Designing a nanobody against a glutaredoxin

The target was a glutaredoxin from Methanomicrobiaceae.

Target sequence: MEFTHIEGDGHIAVTLFSLSTCGHCKRTKAFLEENGVAYDYIDVDLLDGDTLTEVYDLVKTYNPRGSFPTLVIGERKTVIVGDRLDEIASALELAV

Starting nanobody (numbered sequentially, not by an antibody scheme): EVQLVESGGGLVQPGGSLRLSCAASGRIFSNHGEGWYRQAPGKGRELVAGIRSLSGDTGYADSVKGRFTISRDNAKNTLYLQMNSLRPEDTAVYYCAFLNFEDLSGEVDMKLYWGQGTLVTVSS

Backbone model:
């Protein structure tokens, strides 16, 4: 599977599972970029075949509902589901 | 919950035709896309044909272009695959797949559904 990398402050690993047409996902991407956060994302709805199935199953290991956005932060794999920007800011220790 | 039931498989001679059906039942909240996949013995599952619900755009694997046609009957909530000019290499178990989206507070739930499969055998 191939993630898209967005440049920024990269001392905390940030991975975003998203859907390309999802407003909640777009809001999360915008928030991360406005705050200069480096992250990797994949738009799961643009995948096909076995790759789609594999990535969706991976999402469910973090978020059993299999919903988007699903954000995975740091070594301890802190998972934030949805466009909960206040929780994202806290987990990344942003001064927002 | 959505359930998918494939039908229309069977034994057919090379050059023949079959029409596969995939009937969806249960609550369909928002259909984003549907497709047919196939798996030959000892091989991985491959995409055969897809249709996007919003645009109606269709896509086909190169190996089936011009021979297979995907279509949908919205009134019956049924996905079809018309297979013409069948070849022995089309022999496989055919699966339908259905991608459903539900917009929830702050998130979108994506659910991928698979049918049980229907066997197509193309042989003299």

All structures and outcomes here were computed, and none was tested experimentally.

The first design substituted three CDR3 residues: G to A at position 106, V to D at 108 and L to Q at 112. G106 had made a backbone hydrogen bond with target D83, V108 had packed on target L19 and C22 and paired backbones with F68, and L112 had rested on target Y56. The result was a predicted loss, so the starting nanobody remained the template, the design to build on. The model could not place the variant confidently. A charge in the nonpolar site at 108 was one plausible cause.

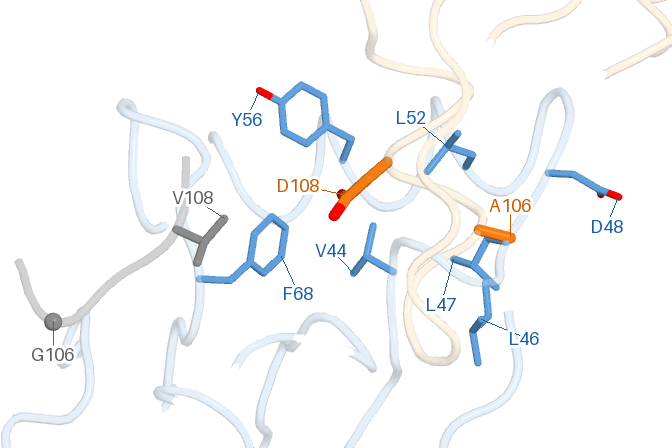
V to D at 108 and G to A at 106, overlaid on the template's pose near target Y56 and F68, with old side chains gray, new ones orange and target residues blue. In every panel, a dashed line is a polar contact in that particular model; only those that persist from model to model count as bonds in the text.

Next came M to R at position 110, where the methionine had packed on target V44, Y56 and F68. By the model, this design was less likely to bind, and it was dropped. No reliable pose emerged, probably because a charged group suited those hydrophobic neighbors poorly.

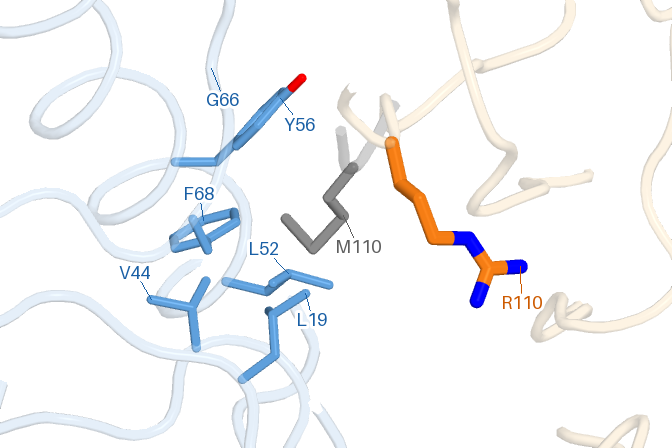
M to R at 110, overlaid on the template's pose beside target V44, Y56 and F68.

The substitution D to E at position 109 lengthened an acidic side chain that lay against target R65. Predicted affinity rose sharply, and this design became the template. E109 still packed on R65, while the binder's framework gained contacts, Y37 with target D48 and R45 with target G49. Binder L104 and M110 let go of target H24 and V44, respectively. The extra reach may have let the whole nanobody settle more favorably.

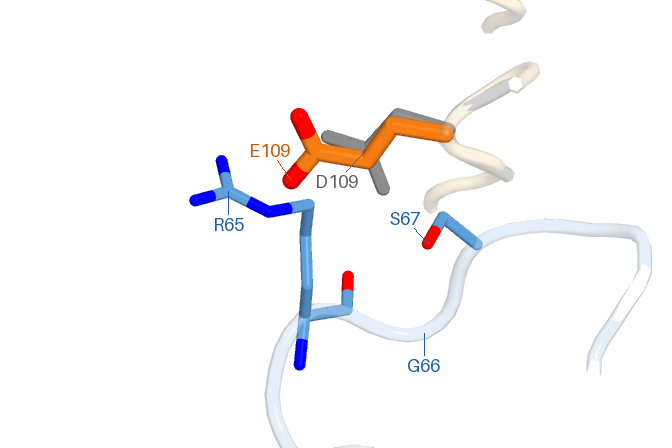
D to E at 109, with target R65, G66 and S67.

That glutamate, resting on target R65, was then replaced: E to T at position 109. A large predicted loss followed, and E109 stayed. Threonine only grazed the target's loop from R65 to S67, and the newly gained framework contacts disappeared. A short, branched, neutral side chain apparently could not support the same seating.

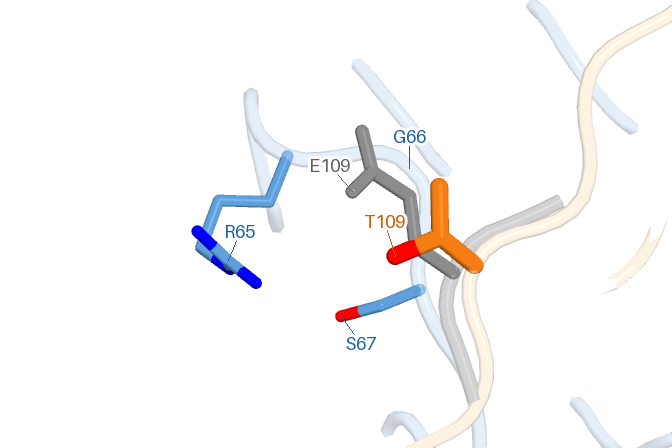
E to T at 109, beside target R65, G66 and S67.

Another design made the substitution V to F at position 108, where valine sat against target L19 and C22. It was much less likely to bind, by the model, and was set aside. Its placement was uncertain, suggesting that the site lacked room for a rigid ring, even a hydrophobic one.

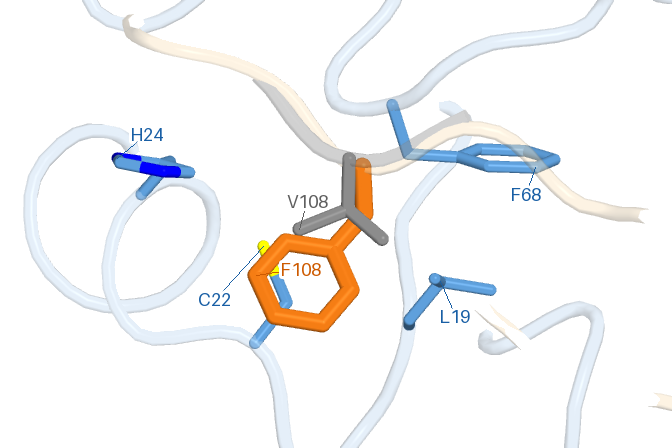
V to F at 108, among target L19, C22, H24 and F68.

Three substitutions followed together: R to Y at position 52 in CDR2, and E to R at 102 and V to I at 108 in CDR3. R52 had formed a hydrogen bond with target T21 and a salt bridge with D45, E102 had no stable contact, and V108 touched target L19 and C22. The predicted gain was large, making this the new template. Y52 packed on T21 and hydrogen-bonded to D45, I108 additionally reached target H24, and R102 remained unengaged. The backbone of binder L47 also bonded to target D48. Closer packing may have helped, but this design could not apportion the credit.

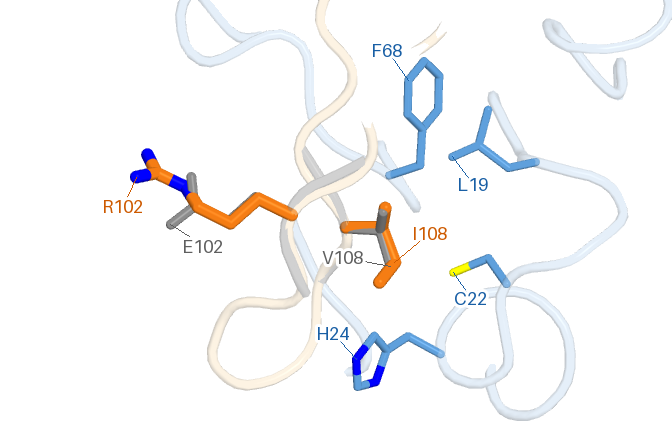
V to I at 108 and E to R at 102, with target L19, C22, H24 and F68.

The substitution G to K at position 106 added a side chain where only the backbone had bonded with target D83. Predicted affinity fell, and glycine was retained. K106 kept that bond and packed on target R84, which also formed a salt bridge with binder E107, while binder I108 lost target H24. These contacts did not clearly explain the decline.

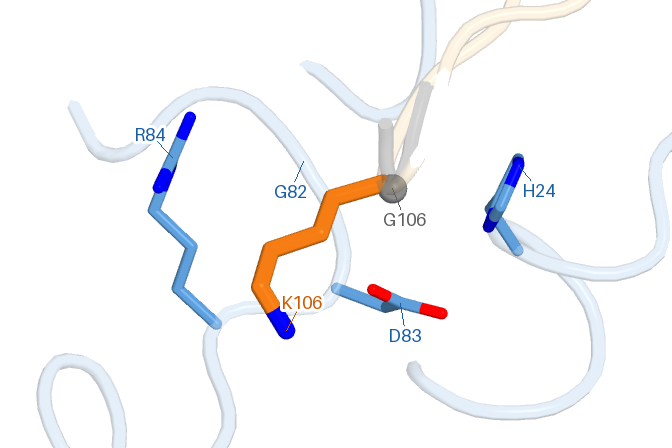
G to K at 106, near target G82, D83 and R84.

Next was E to A at position 107. The glutamate had formed a salt bridge with target R65 and hydrogen bonds with S67 and, through its backbone, H24. Predicted affinity was essentially unchanged, and the template stood. Alanine merely brushed the surrounding target residues, while binder D103 gained packing on H24. The glutamate's polar contacts may have done little more than repay the cost of shedding water.

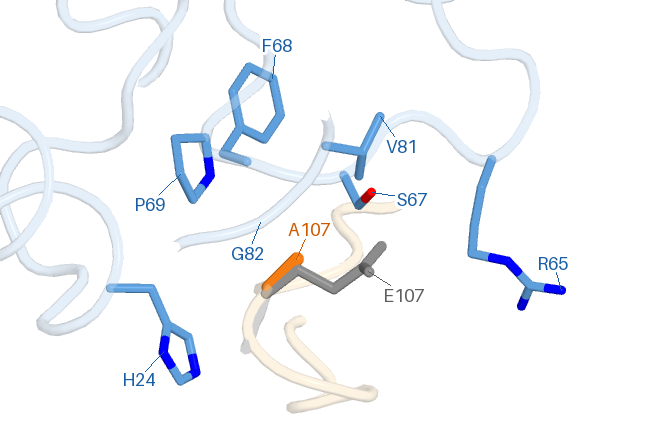
E to A at 107, with target H24, R65, S67 and V81.

One design combined Y to L at position 52, D to P at 103 and I to Y at 108. Y52 had engaged target T21 and D45, D103 had hydrogen-bonded to target H24, and I108 had packed on target L19, C22 and H24. The model rated it far less likely to bind, and it was discarded. Binder L52 and P103 made no lasting contact, Y108 lost L19, and the framework's hold around target D48 and G49 loosened. Any of the three could have been responsible, though the tyrosine recalled the earlier trouble with a ring at 108.

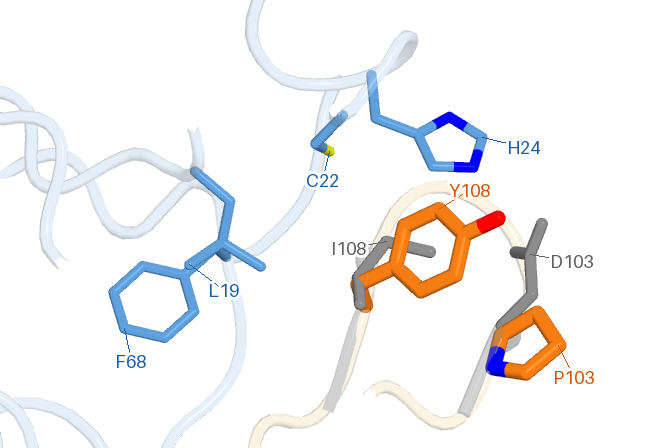
I to Y at 108 and D to P at 103, with target L19, C22, H24 and F68.

Another joined L to M at position 104, G to K at 106 and L to Y at 112. L104 had touched target R65, G106 had bonded with target D83, and L112 had packed on target L52 and Y56. Predicted affinity held about level, so the template was kept. All three new residues preserved those contacts, M104 added a backbone bond to target H24, and K106 again reached target R84. Since K106 alone had been a predicted loss, its companions may have compensated.

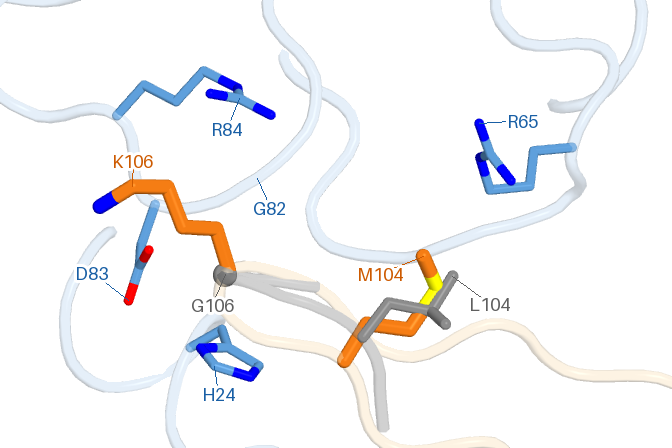
G to K at 106 and L to M at 104, with target H24, R65, D83 and R84.

Then came Y to G at position 52, L to Q at 104 and E to Q at 109. The tyrosine had contacted target T21 and D45, and the other two had packed on target R65. Predicted affinity dropped steeply, and none was carried forward. G52 and Q104 had no steady partners, and Q109 hydrogen-bonded to the backbone of R65 instead of packing on it. Losing the ring, the packing on R65 or the negative charge could each have mattered.

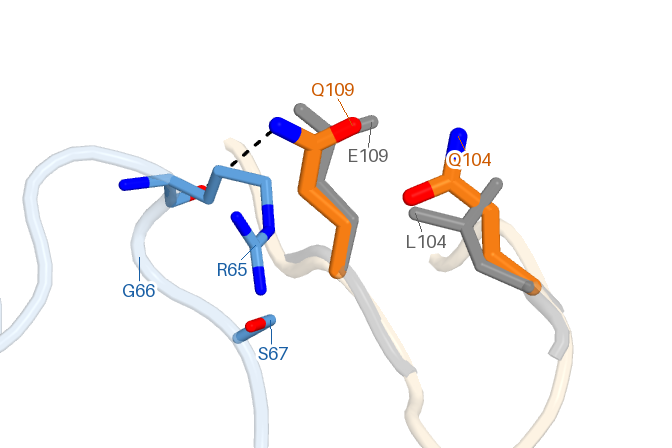
E to Q at 109 and L to Q at 104, beside target R65, G66 and S67.

The substitution I to V at position 108 restored the original residue where isoleucine touched target L19, C22 and H24. The model saw no real difference, and I108 stayed. Valine lost only the H24 contact. The earlier three-part gain therefore probably came from position 52 or 102, with 52 likelier because it touched the target.

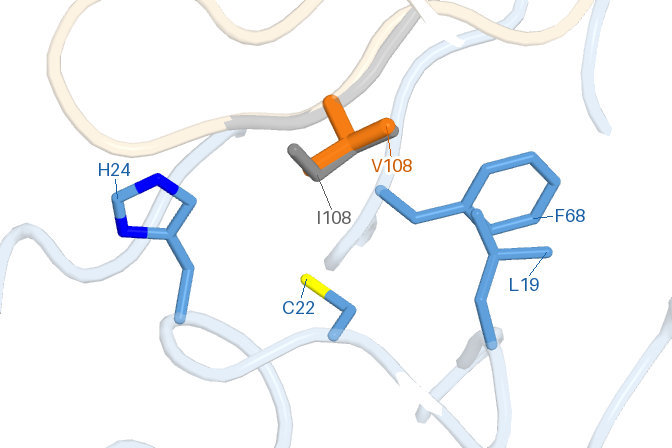
I to V at 108, among target L19, C22, H24 and F68.

Y to K at position 52 replaced the ring that lay on target T21 and bonded to D45. This brought a large predicted loss, and tyrosine was kept. Lysine found no stable partner despite the nearby acid, and binder R45 lost target G49. Positive charge was evidently not enough, and a rigid ring bearing a hydroxyl seemed to fit better.

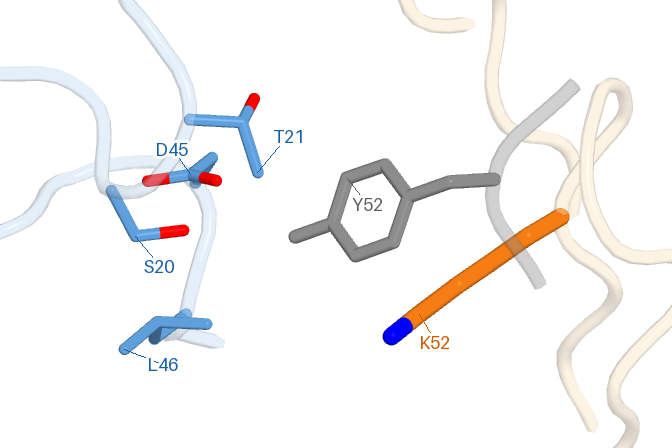
Y to K at 52, near target S20, T21 and D45.

A further design carried L to I at position 99, F to Y at 101 and E to V at 107. L99 had packed on target D45, F101 on target L19, and E107 had bonded with target H24, R65 and S67. By the model it was much less likely to bind, leaving the template in place. Y101 kept L19 and V107 packed on target S67, F68 and V81, but both I99 and binder Y52 lost D45. Because alanine had been tolerated at 107, the disruption around D45 seemed a likelier cause than the missing salt bridge.

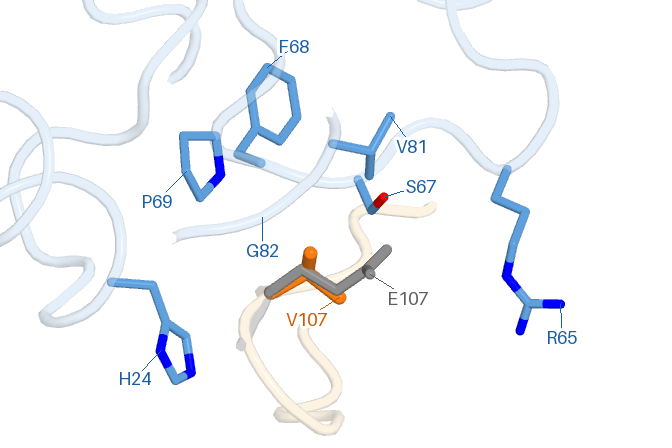
E to V at 107, with target R65, S67, F68 and V81.

The next design paired two CDR1 substitutions, N to D at position 31 and G to M at 33, with F to M at 101. Of the old residues, only F101 had a steady contact, with target L19. Predicted affinity rose, and this became the template. D31 stayed free, while M33 and M101 only skimmed target D45 and L19, respectively. Elsewhere, binder Y37 gained target L52, binder R45 paired backbones with target D50, and binder D103 packed on target H24. The benefit may have been indirect, and no single substitution could claim it.

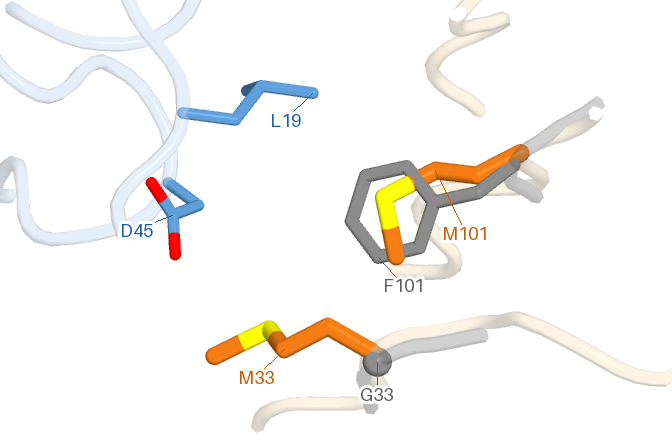
F to M at 101 and G to M at 33, with target L19 and D45.

E to Y at position 107, E to W at 109 and M to K at 110 were made together. E107 had engaged target R65 and S67, E109 had lain on R65, and M110 had packed on target L19, Y56 and F68. The predicted loss was large, and the design was abandoned. The model found no convincing pose. Lysine at 110 plausibly repeated arginine's problem, although the two bulky rings could also have interfered.

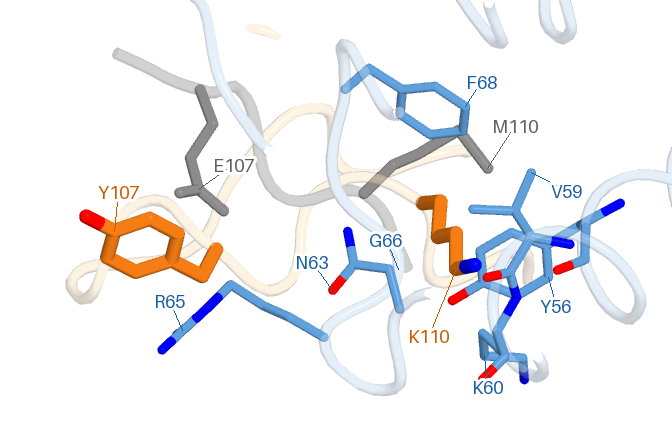
M to K at 110 and E to Y at 107, overlaid on the template's pose near target Y56, R65 and F68.

L to F at position 99 enlarged a side chain that packed on target D45. The model judged this design less likely to bind, so leucine remained. F99 kept D45 and reached target L52, but binder Y37 lost target D48 and binder W114 lost its hydrogen bond to target T53. The ring may have pushed the framework away.

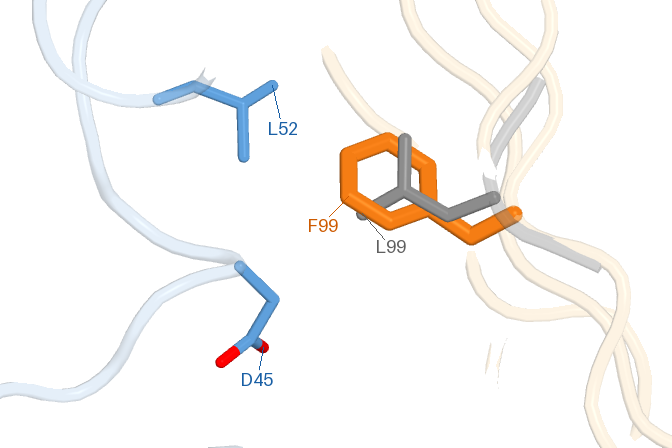
L to F at 99, with target D45 and L52.

Another design made G to Q at position 106, E to L at 109 and L to E at 112. The old residues had contacted target D83, R65, and L52 with Y56, respectively. Predicted affinity fell, and the template was unchanged. Those contacts survived, Q106 added target R84 and E112 bonded to target T53, but the framework lost target D50 and L52. Acid beside a nonpolar patch may have been costly, though no cause was isolated.

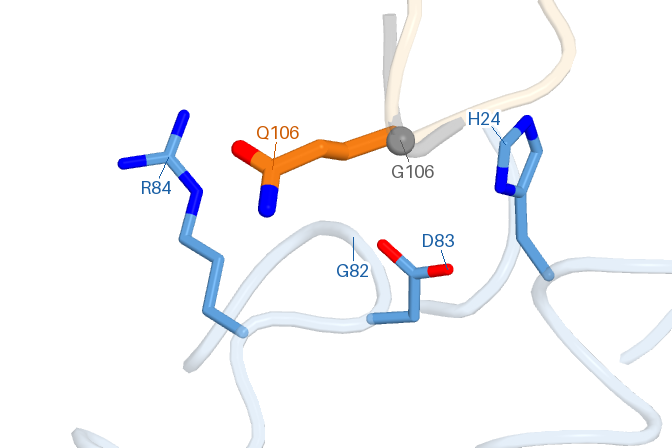
G to Q at 106, near target G82, D83 and R84.

The best design overall, with a confidently modelled interface and a large predicted gain over the start, carried D31, M33, Y52, M101, R102, I108 and E109.

Final nanobody: EVQLVESGGGLVQPGGSLRLSCAASGRIFSDHMEGWYRQAPGKGRELVAGIYSLSGDTGYADSVKGRFTISRDNAKNTLYLQMNSLRPEDTAVYYCAFLNMRDLSGEIEMKLYWGQGTLVTVSS

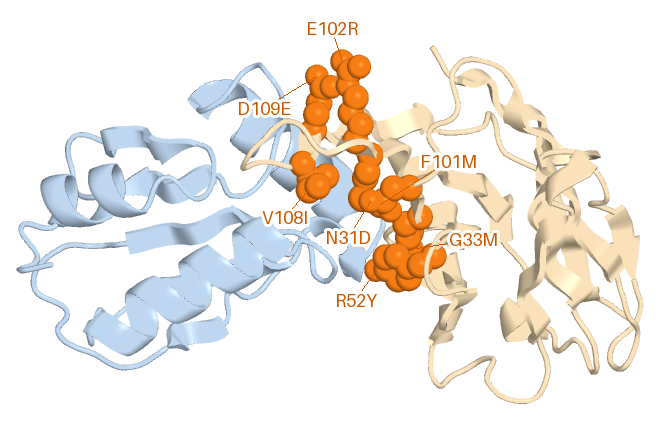
The final complex, with the target pale blue, the binder pale orange and side chains that differ from the start as orange spheres.

For this target, the predictions favored a CDR3 held by backbone hydrogen bonds to target G66, F68 and D83 and by well-fitted nonpolar side chains. Binder position 108 suited valine or isoleucine against target L19 and C22, and 110 suited methionine against target Y56 and F68. Glutamate did best at 109 beside target R65, and tyrosine at 52 against target T21 and D45. Leucine served at 99, as did leucine or perhaps tyrosine at 112, while the salt bridge from 107 appeared dispensable. Predicted gains also came with closer contact between binder Y37, R45 and L47 and the target's stretch from D48 to L52.

The predictions argued against rings at 99 or 108, positive charge at 110, a short side chain at 109, lysine at 52 and lysine on its own at 106. Added local contacts did not reliably help, and substitutions that loosened the framework's hold generally came with predicted losses.